The target was the methylamine utilization protein MauL from Hyphomicrobiales.

Target sequence: MVMQTMLRVLTVSLAFALTSYALPAAADEFEVTIHHVELQDPGLKAKVGDAISFVNHADISHNLYLTYEDGQVETLDTQPPRTTKRTVLKRAGHVVVRCWIHPIIRMEFDVAAK

Starting antibody Fv, numbered sequentially along its heavy (H:) and light (L:) chains: VH: QVQLQESGPGLVKPSETLSLTCTVSGFSVKNYASHWVRQAPGKGLEWLGVIGGRGDTAYNTPFTSRLTISVDTSKNQFSLKLSSVTAADTAVYYCAREYLGYLDHWGQGTLVTVSS VL: EIVLTQSPDFQSVTPKEKVTITCRASQSVGRFLHWYQQKPDQSPKLLIKHATTLQSGIPSRFSGSGSGTDFTLTINSLEAEDAATYYCQQGFSLLTTFGQGTKLEIK

The two are predicted to dock like this:
């Protein structure tokens, strides 16, 4: 009797403790397509923790990199035709996307804190 | 704070390779794009190239056959090699850090003279 | 290649005058046009970033304007210490370029 009652109280307390931790905000997933040497901006309204998938629809390879507002660079490495490179946004602020292979490529967006 | 310092031989013979190193402090070269710029005596600034922390490079078009930029993240350094030099390569050589497309910090520069 | 053309190449100016230096890009660079000052025997120093934003520690007599292809650096009430060569630089392309420079002399 007492053992079964204590187990139920412990189970409820453990479940409540697990549910009292805030779940991470749902991360949004964005797709940016690359056509020849142009990135197609889908109207990014991104925040820290969101992901961007860069989908190469061109017949040429790319090597995209992001420059964050604090000046730091994240390189996505060589991206062959018909491949996808995904990144998770770690820093809020203004972001510039460029390519190490094709100097004309540029896309800009802002990342909200949250 | 952020500092960059060029080092290397000040005199190089024609046809040989010019080799310079930039040592940085106050930031990590793996996280920023790093540039080489030169200035011939009495002339303007000439951009040579850029390197990212993972070794990706882009070079000014006239230099693509002679220029190699490299990075050593363990030493917090990046380097320039310019092969087959002539008197036209006599210049002050600067290293600089890029911050969102502008060069916010520069080394003091080092004069390299190409002469017999 | 994005070519930057400065005007004038050289200007002799009197202290306390207003000075303007122009930079024209061969194609649009948006706001990614930056200005540098270089005094004799010194490294270039960033003055203005993103066409209009004054770098920290730069005197307020310096200002920048423009976007796209046409840009201006203005020095209001020139001081003797402003004798230097001024360069514009575009950071729009990965293949960055500099203007040819504008040399200012005092007197």
């Amino acid at each position: 009797m007492v053992m079964q009652t204590m187990l139920r109280v412990l189970t409820v307390s453990l479940a409540f403790a697990l549910t009292s931790y805030a779940l991470p905000a749902a991360a949004d997933e964005f797709e940016v397509t690359i056509h020849h040497v142009e990135l197609q901006d889908p109207g990014l309204k991104a925040k820290v923790g969101d992901a961007i998938s860069f989908v190469n629809h061109a017949d040429i390879s790319h090597n995209l990199y992001l420059t964050y507002e604090d000046g730091q660079v994240e390189t996505l490495d060589t991206q062959p035709p018909r491949t996808t490179k995904r990144t998770v946004l770690k820093r809020a602020g203004h972001v510039v996307v460029r390519c190490w292979i094709h100097p004309i490529i540029r896309m800009e967006f802002d990342v909200a804190a949250k | 704070q952020v500092q960059l310092q060029e080092s290397g031989p000040g005199l190089v013979k024609p046809s040989e390779t010019l080799s310079l190193t930039c040592t940085v402090s106050g930031f990590s070269v793996k996280n920023y794009a790093s540039h080489w710029v030169r200035q011939a005596p009495g002339k303007g600034l000439e951009w040579l190239g850029v390197i990212g922390g993972r070794g990706d490079t882009a070079y000014n078009t006239p230099f693509t056959s002679r220029l190699t930029i490299s990075v050593d993240t363990s030493k917090n350094q990046f380097s320039l090699k310019l092969s087959s030099v002539t008197a036209a390569d006599t210049a002050v050589y600067y290293c600089a850090r890029e911050y969102l497309g502008y060069l916010d910090h520069w080394g003091q520069g080092t004069l390299v003279t190409v002469s017999s | 290649e994005i070519v930057l053309t400065q005007s004038p190449d050289f200007q002799s100016v009197t202290p306390k005058e207003k000075v303007t230096i122009t930079c024209r890009a061969s194609q649009s660079v948006g706001r990614f046009l930056h200005w540098y000052q270089q005094k004799p025997d010194q490294s270039p120093k960033l003055l203005i970033k993103h066409a209009t934003t004054l770098q920290s520690g730069i005197p307020s007599r310096f200002s920048g304007s423009g976007s796209g292809t046409d840009f201006t650096l203005t020095i209001n009430s020139l001081e003797a210490e402003d004798a230097a060569t001024y360069y514009c630089q575009q950071g729009f392309s990965l293949l960055t370029t500099f203007g040819q420079g504008t040399k200012l002399e005092i007197k």

All structures and all shifts in binding described here were computational predictions, and none was checked by experiment.

## Variant 1

H:Arg54Lys, in CDR-H2, ranked higher than the start and became the incumbent, the best design so far. The arginine had formed a salt bridge with Asp77 (target residues carry no prefix). Lysine kept it, while also packing against Thr75 and hydrogen-bonding to its backbone. The shorter cation apparently fitted well enough to offset two lost hydrogen bonds, from H:Asn31 to Gln72 and from the L:Ser93 backbone to Arg98.

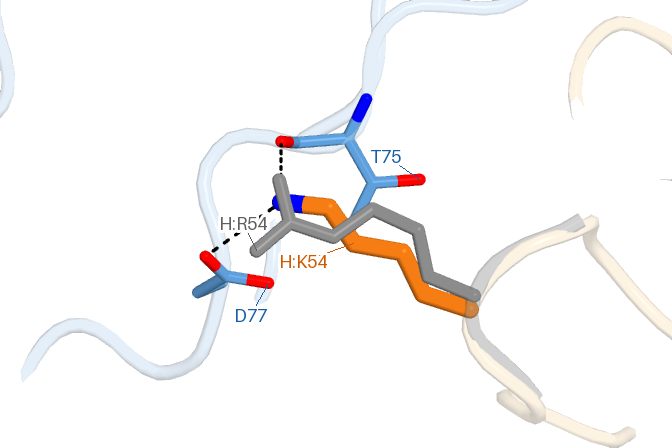
H:Arg54Lys, with the old side chain in gray, the new one in orange, and target Thr75 and Asp77 in blue. Here and below, any dashes link polar atoms that lie close in one sampled model; the text counts only contacts that most of the models share.

## Variant 2

Combining H:Leu100Tyr in CDR-H3 with L:Leu94Ser in CDR-L3 ranked far higher, and both were carried forward. Tyrosine kept leucine's contact with Glu69 and traded Thr67 for Tyr68 and His94. The small serine gave up packing against Trp100 and Pro103. Elsewhere, L:Phe32 shifted from Arg106 to Val96, and hydrogen bonds to the Glu69 and Asp70 backbones disappeared. These contacts did not readily explain so large a gain, and neither change could be credited alone.

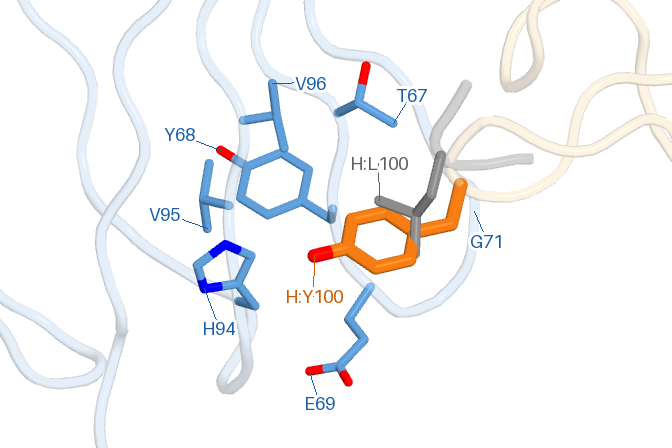
H:Leu100Tyr beside target Thr67, Tyr68, Glu69 and His94.

## Variant 3

H:Tyr100Gln with L:Phe92His ranked far lower. Histidine preserved the packing and backbone hydrogen bond to Arg106. Glutamine bonded to the Glu69 backbone but no longer reached Tyr68 or His94. Hydrogen bonds gained elsewhere did not rescue the variant, suggesting that nonpolar packing at H:100 mattered more than added polar contacts.

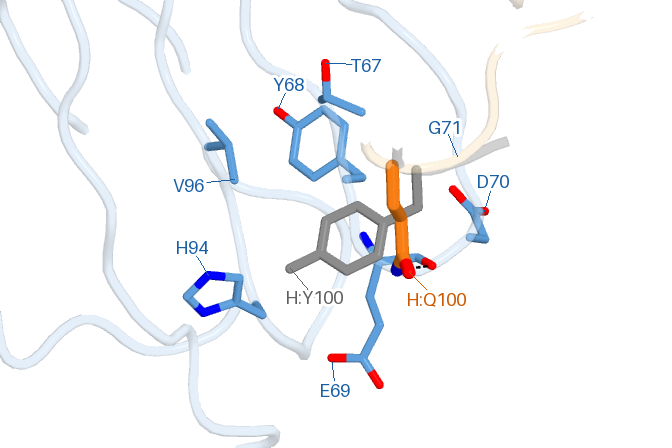
H:Tyr100Gln near target Tyr68, Glu69 and His94.

## Variant 4

Together, H:Tyr32Asn, H:Tyr99Ile and H:Tyr100Arg ranked far below the incumbent. The three tyrosines had covered the target from Tyr68 to Gln72, along with His94. The variant could not be placed reliably on the target, so its contacts were unknown, though losing so much aromatic surface was a plausible cause.

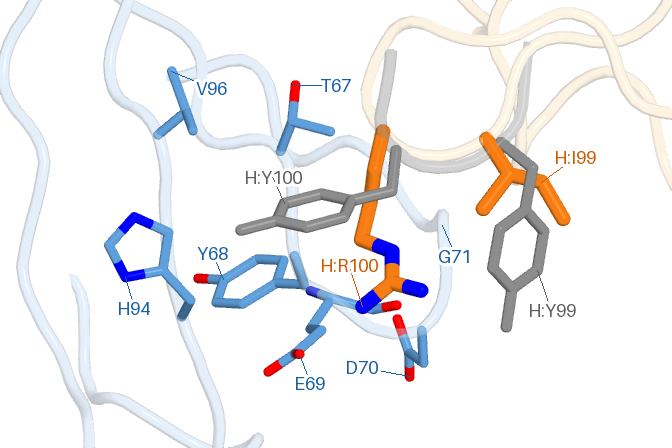
H:Tyr100Arg and H:Tyr99Ile overlaid on the incumbent's pose, near target Glu69, Asp70, Gly71 and His94.

## Variant 5

H:Tyr99Gly, H:Tyr100Leu and L:Phe92Tyr ranked higher and together formed the new incumbent. Glycine gave up tyrosine's hold on Asp70 and Gly71, and H:Asn31 stopped packing against Gln72. However, the restored leucine now reached His94 and Val96 as well as Thr67 and Glu69, perhaps because a flexible neighbour let it settle differently. L:Tyr92 kept the Arg106 contacts and added a hydrogen bond from its backbone to Arg98.

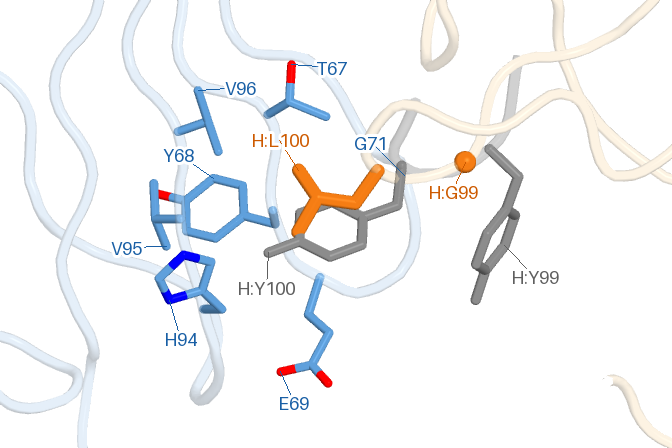
H:Tyr100Leu and H:Tyr99Gly among target Thr67, Glu69, Gly71, His94 and Val96.

## Variant 6

The reversal L:Tyr92Phe ranked about the same, so tyrosine stayed. Both rings lay against Arg106, and both backbones bonded to Arg98 and Arg106. The hydroxyl therefore seemed dispensable, which pointed to the two heavy-chain changes as the source of the previous gain.

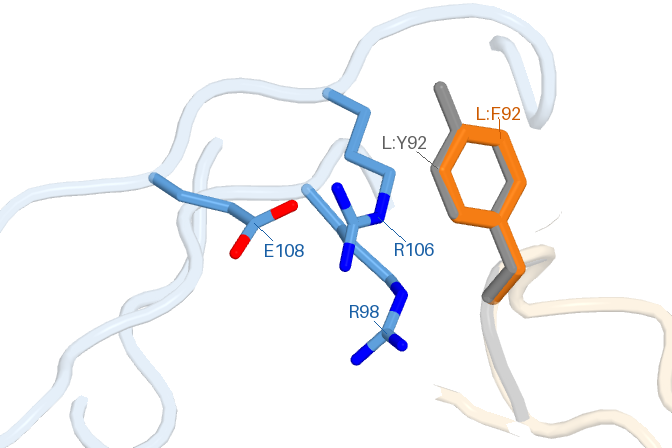
L:Tyr92Phe beside target Arg98, Arg106 and Glu108.

## Variant 7

A variant carrying H:Asp56Gln, L:Tyr92Ala and L:Leu95Trp ranked lower. Glutamine touched Thr75 and Trp100 but lacked aspartate's hydrogen bond to Asn63. Alanine lost the packing against Arg106, and the backbones of L:92 and L:Gly91 both released Arg98. Tryptophan, like leucine, simply met Pro103. The missing ring at L:92 was a plausible cause, though it was not isolated.

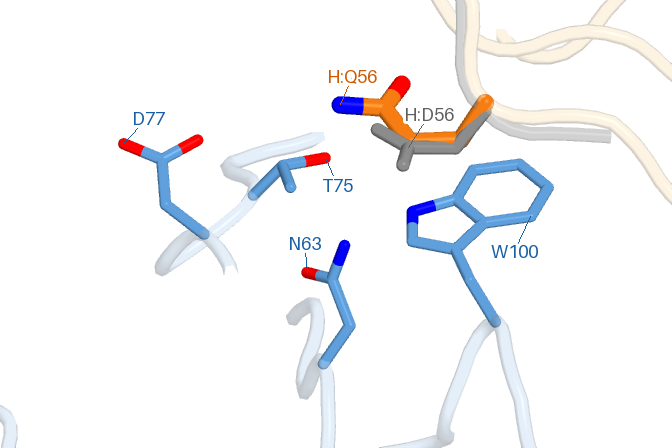
H:Asp56Gln with target Asn63, Thr75, Asp77 and Trp100.

## Variant 8

H:Asp56Asn plus L:Arg31Lys ranked about level with the incumbent, which was retained. Asparagine stayed against Trp100 without bonding to Asn63, suggesting that neither this bond nor the negative charge was essential. In CDR-L1, lysine only grazed His94, as arginine had.

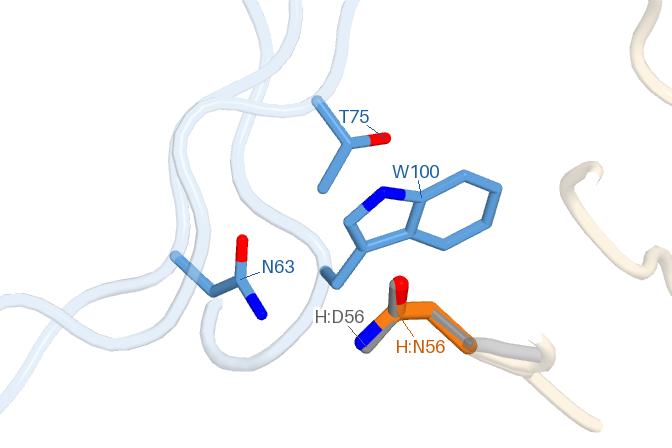
H:Asp56Asn near target Asn63, Thr75 and Trp100.

## Variant 9

With H:Tyr32Ser, H:Val50Tyr and L:Ser93Asp, the design ranked far lower. H:Tyr32 had rested on Gly71 and Gln72, whereas H:Val50 and L:Ser93 had only brushed Trp100 and Arg98, respectively. No dependable model of the complex emerged, leaving lost packing at H:32 or crowding at H:50 as conjectures.

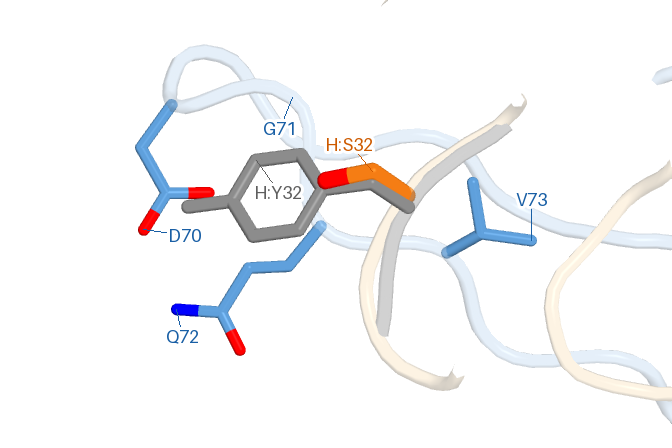
H:Tyr32Ser overlaid on the incumbent's pose, beside target Gly71 and Gln72.

## Variant 10

H:Tyr102Leu, L:Arg31Ile and L:Leu95Phe ranked lower as a set. The first two removed marginal contacts with Glu69 and His94, while phenylalanine still met Pro103. H:Lys54 also lost its hydrogen bond to the Thr75 backbone. These modest differences did not identify a single cause.

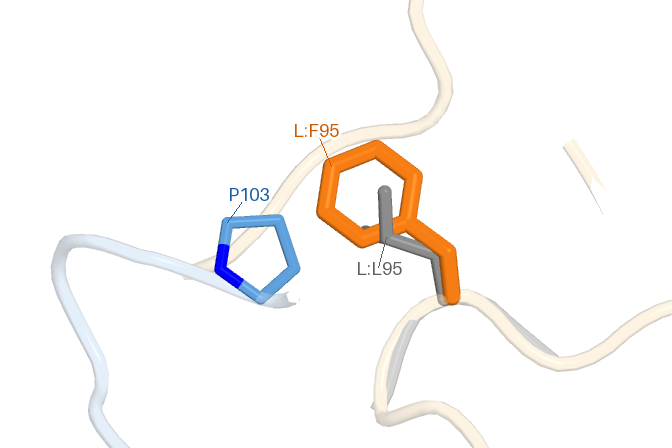
L:Leu95Phe next to target Pro103.

## Variant 11

Pairing L:Tyr92Leu with L:Ser94Lys ranked lower. Leucine still packed against Arg106, but its backbone bonded only to Arg98. Lysine gained hydrogen bonds to the Cys99 and Trp100 backbones and packed against both residues and Pro103. More contacts thus did not mean stronger predicted binding, possibly because partly burying a charge is costly, or because a flat ring suited Arg106 better.

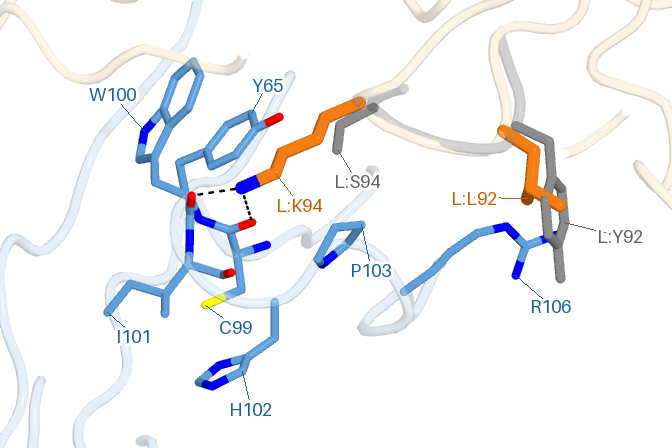
L:Ser94Lys and L:Tyr92Leu with target Cys99, Trp100, Pro103 and Arg106.

## Variant 12

L:Phe32Ser and L:Thr96Ser left the ranking essentially unchanged and were not kept. At L:32, a hydrogen bond to Arg106 replaced packing against Val96 and Arg106, while L:96 made no lasting contact with either side chain. Other shifts, including H:Val50 meeting Trp100 and H:Leu100 leaving Glu69, apparently balanced out.

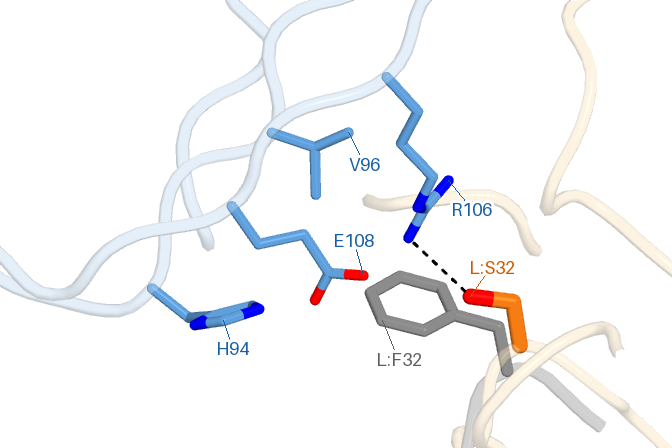
L:Phe32Ser near target Val96 and Arg106.

## Variant 13

On its own, H:Gly52Ile in CDR-H2 ranked far lower. Glycine had scarcely reached Trp100, whereas isoleucine packed against Tyr65 and Trp100, and H:Ala58 also met Trp100. But H:Lys54 lost both its packing and its hydrogen bond with Thr75. The branched side chain probably displaced the loop or disfavored a backbone shape that glycine allowed.

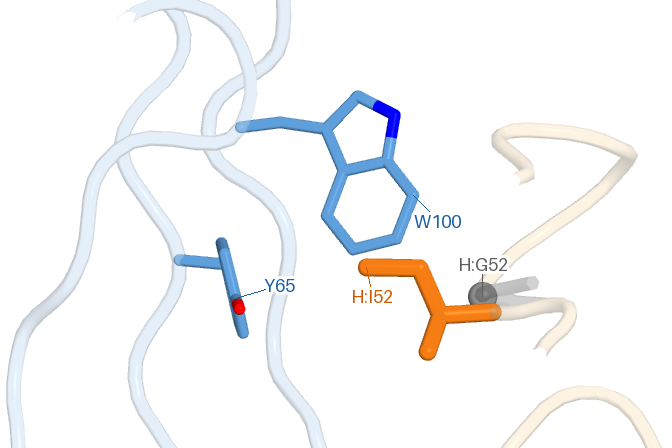
H:Gly52Ile beside target Tyr65 and Trp100.

## Variant 14

H:Tyr32Arg with L:Phe32Ile ranked below the incumbent. In CDR-H1, arginine kept Gly71 and bonded to the Asp70 backbone but lost Gln72. Isoleucine kept Arg106 but lost Val96. Elsewhere, the L:Gly91 backbone bonded to Arg106, and H:Leu100 left Glu69. Since L:32 had tolerated serine, the loss of H:Tyr32 was the likelier cause.

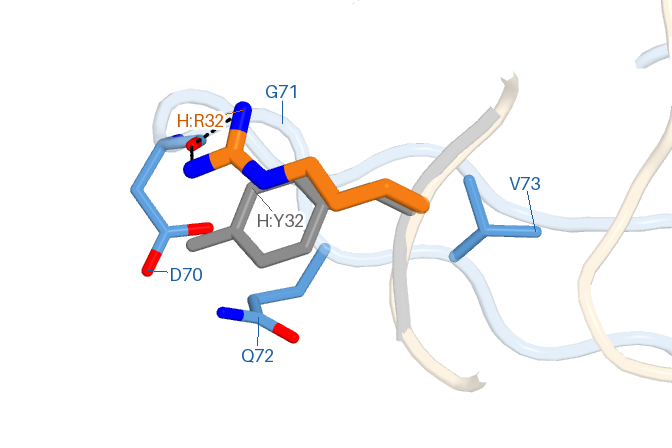
H:Tyr32Arg along target Asp70, Gly71, Gln72 and Val73.

## Variant 15

The combination of H:Ala58Arg, L:Phe32Ser and L:Ser94Ile ranked on a par with the incumbent and did not replace it. Where alanine had made little contact, arginine packed against Trp100 and Pro103 and bonded to the Ile101 backbone. Isoleucine added packing with Tyr65, Trp100 and Pro103, and serine again swapped ring contacts for a bond to Arg106. Why the added contacts brought no net gain was unclear.

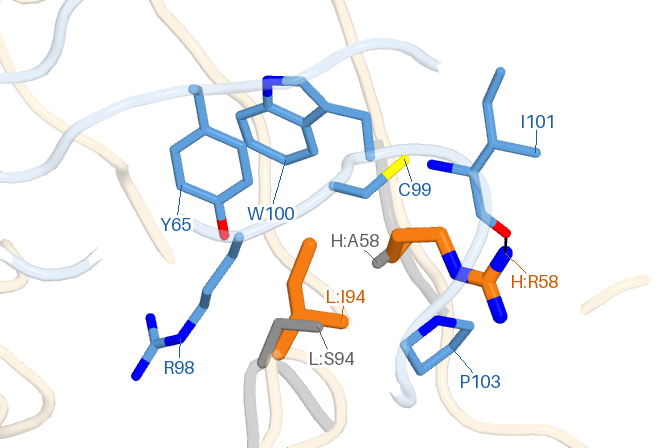
L:Ser94Ile and H:Ala58Arg around target Tyr65, Trp100, Ile101 and Pro103.

## Variant 16

H:Asp56Asn with H:Leu100Arg ranked far lower. Asparagine again lost the Asn63 bond, but that had been tolerated in variant 8, implicating the arginine. It retained leucine's packing partners and even bonded to the His94 backbone, while L:Tyr92 lost its backbone bond to Arg98. Stripping water from a charged group near Val96 may have cost more than the new bond repaid.

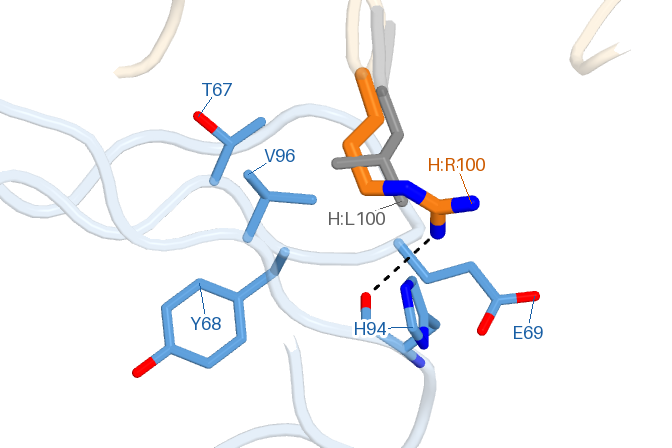
H:Leu100Arg among target Thr67, Glu69, His94 and Val96.

## The resulting design

Variant 5 remained the best overall and ranked far higher than the start, with a confidently predicted interface. It carried H:Arg54Lys, H:Tyr99Gly, L:Phe92Tyr and L:Leu94Ser, with H:100 back at leucine.

Final sequence: VH: QVQLQESGPGLVKPSETLSLTCTVSGFSVKNYASHWVRQAPGKGLEWLGVIGGKGDTAYNTPFTSRLTISVDTSKNQFSLKLSSVTAADTAVYYCAREGLGYLDHWGQGTLVTVSS VL: EIVLTQSPDFQSVTPKEKVTITCRASQSVGRFLHWYQQKPDQSPKLLIKHATTLQSGIPSRFSGSGSGTDFTLTINSLEAEDAATYYCQQGYSSLTTFGQGTKLEIK

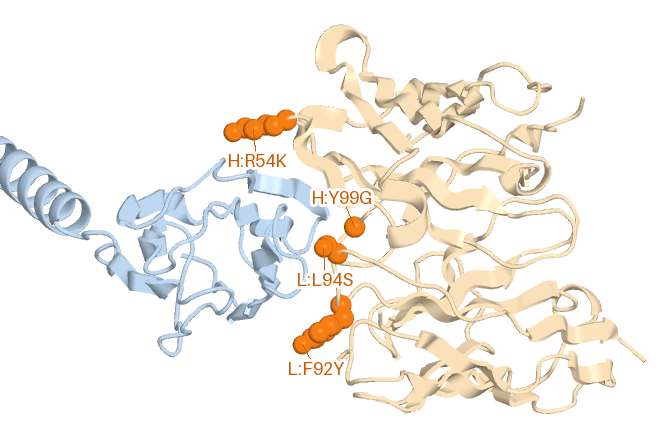
The final complex, with the target in pale blue, the binder in pale orange, and side chains that differ from the start as orange spheres.

Against MauL, the predictions favored a hydrophobic side chain at H:100, best seen as leucine beside H:Gly99, covering Thr67, Glu69, His94 and Val96. They preferred lysine to arginine at H:54, where it engaged Thr75 and Asp77. Combined changes also supported tyrosine at H:32 against Gly71 and Gln72, and tyrosine or phenylalanine at L:92 against Arg106. Backbone hydrogen bonds from H:Asn31 to Val73 and from CDR-L3 to Arg98 and Arg106, along with L:Leu95 on Pro103, rounded out the modelled interface.

H:56 appeared to accept aspartate or asparagine, L:32 phenylalanine or serine, and L:94 serine or isoleucine. The predictions argued against bulk at H:Gly52 and, less directly, against glutamine or arginine at H:100, lysine at L:94, and removing the rings at H:32 or L:92. Extra contacts around Trp100 were not enough to raise predicted affinity.